A site built mostly from a loop asks a binder to solve two chemical problems at once: covering exposed hydrophobic side chains and finding hydrogen-bond partners for the polar groups between them. The target here, a WYL domain-containing protein from Bacteroidales, presents such a loop, flanked by strands and a helix bearing charged residues.

The target sequence, possibly one domain of the protein: MPLRRIVIKCTGEQPQYLRALPLHYSQEETEQHDGWSLFGYYLAPTNEFYRKILAPREFMEIVSPEEVRQEYAAILEKMLGQHR

The starting design, a 93-residue minibinder: LGERVDELIRRVRELTRENAREARELIRGVENRRTVEEMDRVWDEFRDTALEVREAAKRGDSPRARRLLRRAIELNLRLRRILRRAAEAAAAQ

Co-folded model of the target and the binder:
């Protein structure tokens, strides 16, 4: 699986947590706004990566690339279907 | 007790930010997938260990927190060694 530049939008307490302990060594806070931030990563989006994004629930959103965003959305759709 | 554990946690945070900055600058030049995979594994273990320091500190288990902090520092040094080797290999080309 190739390395990808991934952008994640973080809200709530997540920006503070990520600043204290980065999710990955490639982490860079690329934008800081009131109430939310964008973090960039350069890594392979494995299941281990998706597990890490899932743990903070709605407080992390994969913004790009679209392929990775849609792969994660498919996981969330399956989980939602299992709980209906 | 909380103040001394907080200071140790702060040291780990500073080392983490410094190492992350250096890794970010080097990662674009690292094309060896085996090296990237090793860096990922060491980072994951470091991150898990750092989280355990926080949990031990919350419970007031200072001996465990100190042992885990020493392990986290050791993992951080291992990551720096991997990064240095990758930088040397890139420069030799």
């Amino acid at each position: 699986m190739p390395l990808r530049r991934i952008v994640i939008k973080c809200t709530g307490e997540q920006p503070q947590y990520l600043r204290a302990l980065p999710l990955h060594y490639s982490q860079e806070e690329t934008e800081q706004h009131d109430g939310w931030s964008l973090f960039g990563y350069y890594l392979a989006p494995t299941n281990e990566f998706y597990r890490k994004i899932l743990a903070p629930r709605e407080f992390m959103e994969i913004v790009s690339p679209e392929e990775v965003r849609q792969e994660y959305a498919a996981i969330l759709e399956k989980m939602l279907g299992q709980h209906r | 007790l909380g103040e001394r554990v907080d200071e140790l946690i702060r040291r780990v945070r500073e080392l983490t930010r410094e190492n992350a900055r250096e890794a970010r600058e080097l990662i674009r030049g690292v094309e060896n997938r085996r090296t990237v995979e090793e860096m990922d594994r060491v980072w994951d273990e470091f991150r898990d260990t750092a989280l355990e320091v926080r949990e031990a500190a919350k419970r007031g288990d200072s001996p465990r927190a100190r042992r885990l902090l020493r392990r986290a520092i050791e993992l951080n040094l291992r990551l720096r060694r991997i990064l240095r080797r990758a930088a040397e290999a890139a420069a030799a080309q």

All structures here are predicted, and every binding outcome is computed from their interfaces rather than measured.

The binder lays helices 1 and 2 against the target loop running from L21 to Q27. Each round makes substitutions in the baseline, meaning the best design so far, and is compared with it.

Round 1 tries W43M, which is predicted to destabilize the complex greatly. From helix 2, W43 rests against target P22, H24 and Y25 and hydrogen-bonds to the backbone of target P22 and L23. Methionine yields no reliable binding arrangement, plausibly because it has neither the broad ring nor the indole NH.

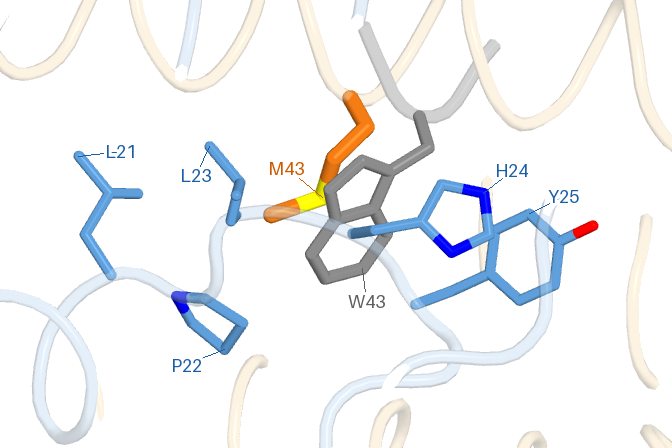
W43M beside target L21 through Y25, with the old side chain in gray, the new one in orange and target residues in blue. The close-ups each come from a single predicted structure, whose polar contacts are dashed; some don't hold up in repeat predictions, and the text doesn't count them.

In round 2, A23Y with R47I is predicted to be strongly destabilizing. A23 on helix 1 sits against target Y25, while R47 on helix 2 lies along target L21 and L23 and hydrogen-bonds to the target's P22 backbone. The variant cannot be placed with confidence. Crowding by tyrosine and loss of arginine's bond are both possible causes.

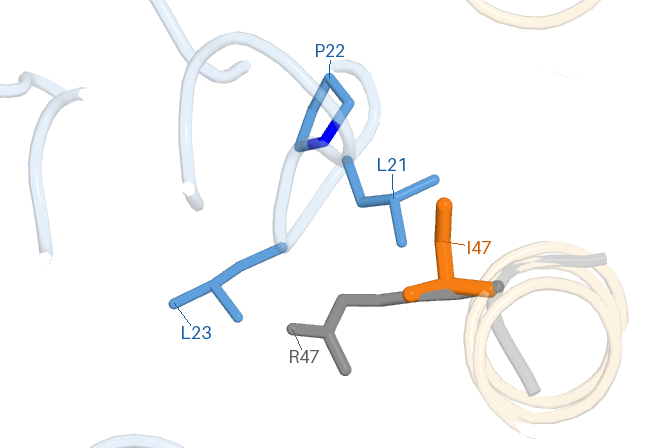
R47I with target L21, P22 and L23.

Round 3 combines R33N and A90L, and the pair is predicted to stabilize the complex. R33 on helix 2 hydrogen-bonds to the backbone of target M1, whereas asparagine makes no lasting contact. Position 90 on helix 3 has none before or after, and binder R24 stops touching target E28. These contacts do not explain the gain, and neither substitution can be credited alone. Both enter the baseline.

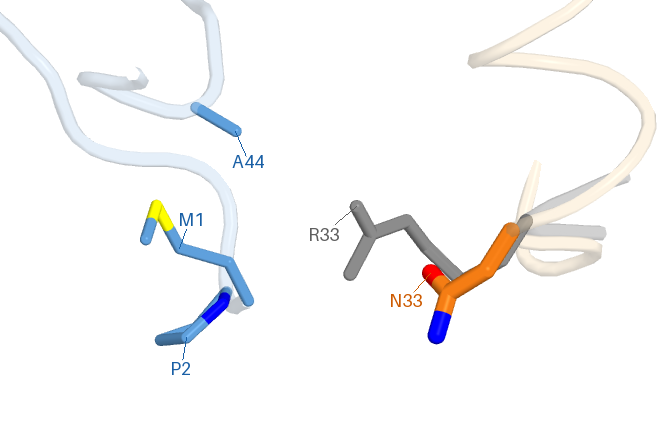
R33N with target M1, P2 and A44.

For A23G plus R28Q in round 4, the prediction is a destabilized complex. Glycine only grazes target Y25, and binder A20, which touches that ring in the baseline, loses it. Glutamine removes a positive charge on helix 1 near target R5 but finds no steady partner. Looser packing around the tyrosine may outweigh any relief from repulsion.

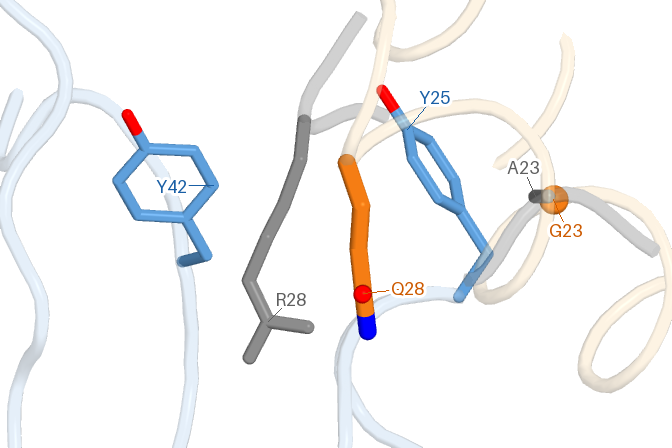
A23G and R28Q with target Y25 and Y42.

D44N, in round 5, is predicted to destabilize the complex. The salt bridge from this helix 2 position to target K52 becomes a hydrogen bond, and binder W43 loses its bond to the target's P22 backbone. Since asparagine is nearly the same shape as aspartate, the negative charge probably matters.

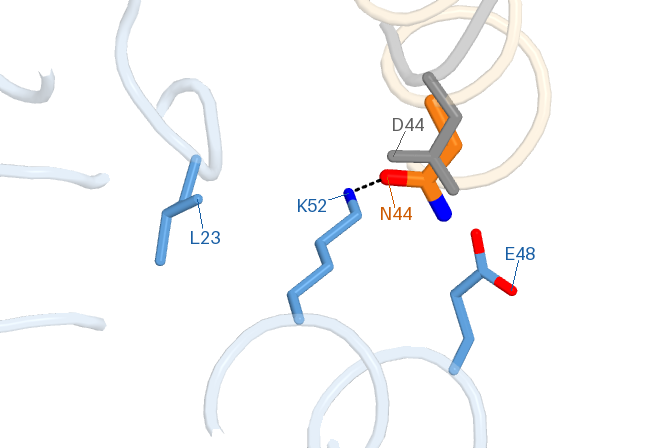
D44N with target L23, E48 and K52.

Round 6 tests D44Q, and the predicted destabilization is large. Glutamine likewise replaces the salt bridge to target K52 with a hydrogen bond. Lost charge fits both amides, but the contacts do not show why the longer one fares worse.

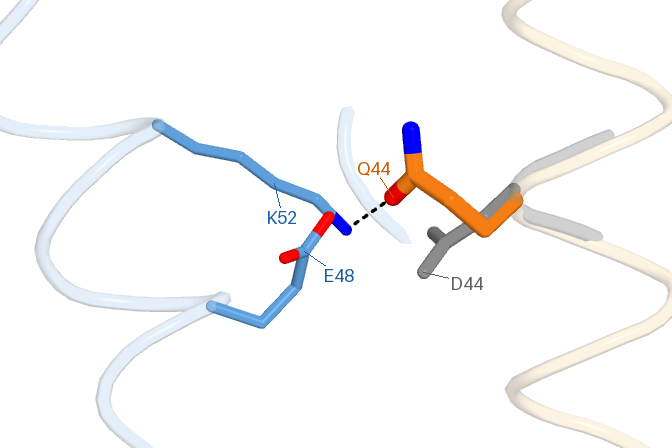
D44Q with target E48 and K52.

In round 7, D40T is expected to destabilize the complex. D40 on helix 2 hydrogen-bonds to target H24 and Y25 and leans on the tyrosine, while threonine bonds to and touches only the histidine. Binder A20 also loses target Y25, and binder W43 its bond to the target's L23 backbone. New contacts from binder R24 to target E28 and binder N33 to target L3 apparently fail to compensate.

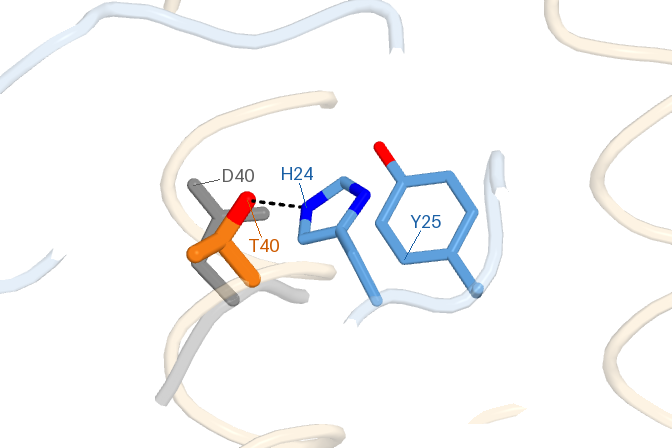
D40T with target H24 and Y25.

Round 8 brings D40E, predicted to destabilize the complex severely. The charge is retained, yet there is no longer a dependable model of the bound state. Together with the threonine result, this suggests that engaging both target H24 and Y25 depends on aspartate's particular reach.

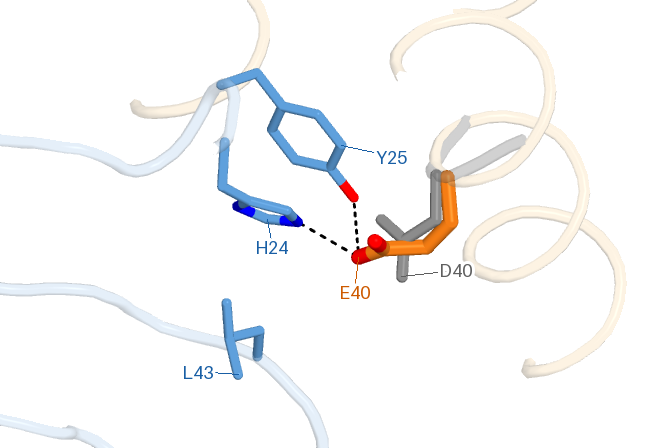
D40E with target H24, Y25 and L43.

T16L and A23S, paired on helix 1 in round 9, give a large predicted destabilization. T16 has no steady contact in the current baseline, and leucine merely brushes target L21. Serine still meets target Y25, but binder A50 loses target L21. Leucine may disturb the fit, or serine's hydroxyl may be costly to bury, and this round cannot separate the two.

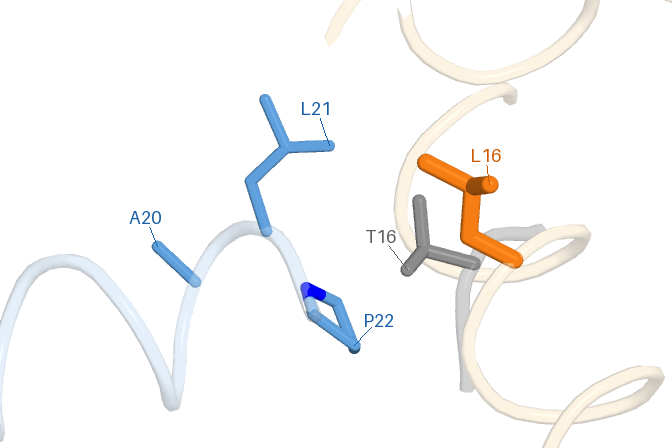
T16L with target A20, L21 and P22.

Round 10 makes W43Q, which is predicted to destabilize the complex sharply. Glutamine still touches target H24 and Y25, but the packing on target P22 and the backbone hydrogen bonds disappear, and binder A20 leaves target Y25. Having an NH donor is evidently not enough to replace tryptophan.

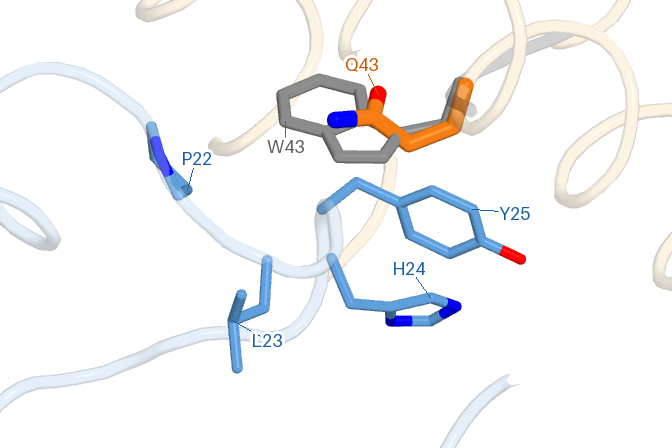
W43Q with target P22, L23, H24 and Y25.

With A23G and R47L in round 11, the complex is predicted to be destabilized. Glycine again scarcely reaches target Y25. Leucine keeps arginine's contacts with target L21 and L23 but cannot bond to the target's P22 backbone. Either loss could be responsible, despite added packing of binder R24 on target E28 and binder W43 on target L23.

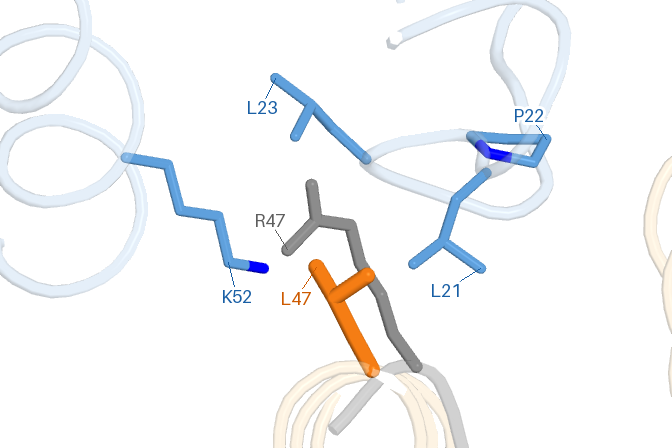
R47L with target L21, P22, L23 and K52.

Round 12 introduces A20W on helix 1, a substitution predicted to destabilize the complex. Tryptophan keeps alanine's contact with target Y25 and adds target P22, while binder R24 gains a salt bridge to target E28. However, binder W43 loses its bond to the target's P22 backbone, so the extra bulk may be disturbing a more valuable interaction.

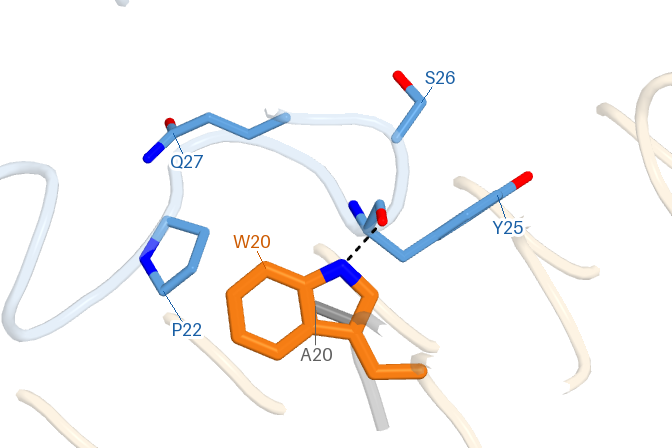
A20W with target P22, Y25, S26 and Q27.

A20Q, in round 13's position on the other helix, is covered below; round 13 itself is W43L, predicted to destabilize the complex heavily. Tryptophan's packing and backbone bonds give way to a binder with no trustworthy placement. Leucine, methionine and glutamine all fall far short, which suggests that this position needs a large flat surface and hydrogen bonding together.

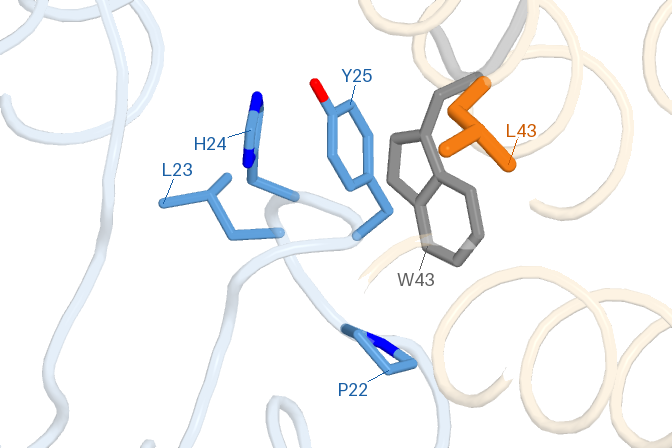
W43L with target P22, L23, H24 and Y25.

Round 14 tries A20Q, which is predicted to stabilize the complex. Glutamine lies against target Y25 just as alanine does, so the contacts at this stage offer no clear explanation. A flexible polar side chain may suit the edge of the loop better than a tiny or bulky one. A20Q joins the baseline.

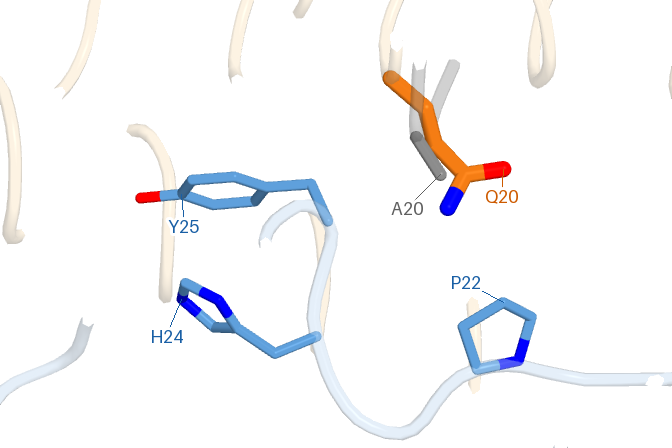
A20Q with target P22, H24 and Y25.

In round 15, V36D and F46L on helix 2 are predicted to destabilize the complex greatly. Aspartate gives up valine's packing on target L3 and only skims target Y25, while leucine loses phenylalanine's faint contact with target L21. Binder I27 trades target L3 for S26, and binder W43 loses its bond to the target's L23 backbone, although binder Q20 gains one to the backbone of target Q27. A charge in a hydrophobic patch is a likely cause, but F46L may contribute.

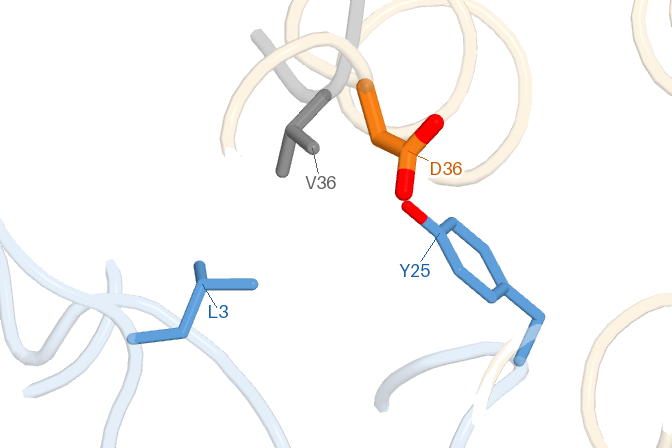
V36D with target L3 and Y25.

Round 16 makes N76Q, and the complex is predicted to be stabilized. Neither amide at this helix 3 position steadily touches the target, so the contacts leave the gain unexplained. The substitution is kept.

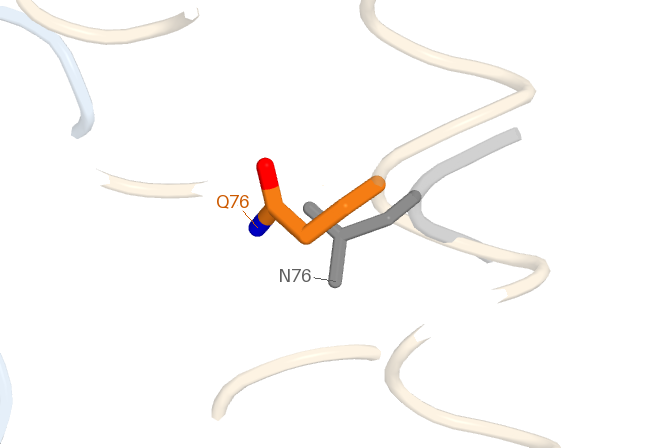
N76Q, with no target residue near enough to be drawn.

The best design overall carries A20Q, R33N, N76Q and A90L. Its interface is confidently modelled, and its complex is predicted to be far more stable than the starting one.

Its sequence: LGERVDELIRRVRELTRENQREARELIRGVENNRTVEEMDRVWDEFRDTALEVREAAKRGDSPRARRLLRRAIELQLRLRRILRRAAEALAAQ

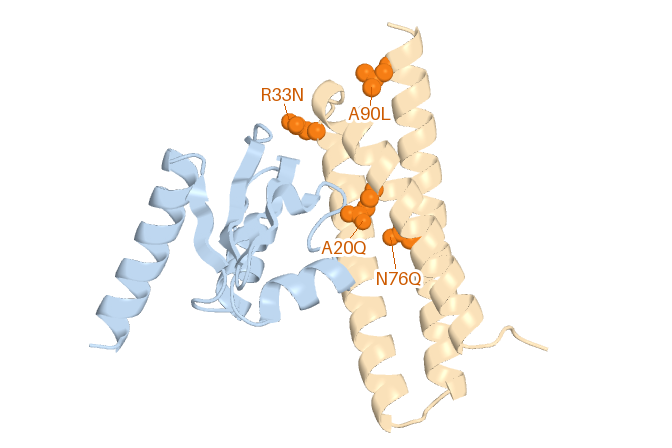
The whole final complex, with the target in pale blue, the binder in pale orange and the side chains that differ from the start as orange spheres.

The predictions favor a binder that covers the target loop while satisfying its polar groups. On helix 2, that means tryptophan at 43 for packing and backbone bonds, aspartate at 40 to reach both target H24 and Y25, and aspartate at 44 opposite target K52. Arginine at 47 and hydrophobic valine at 36 also look worth keeping, though each is changed only alongside another substitution. Binder A50 and L51 cover target L21.

Around target Y25, the favored arrangement has a small alanine at binder position 23, hydrophobic I27 and M39, and glutamine at 20, which in the final model also touches target P22 and bonds to the target's Y25 backbone. The predictions argue against replacing the binder's indole at 43, altering the reach at 40, neutralizing 44, putting a bulky ring at 20 and, less certainly, placing a charge against target L3.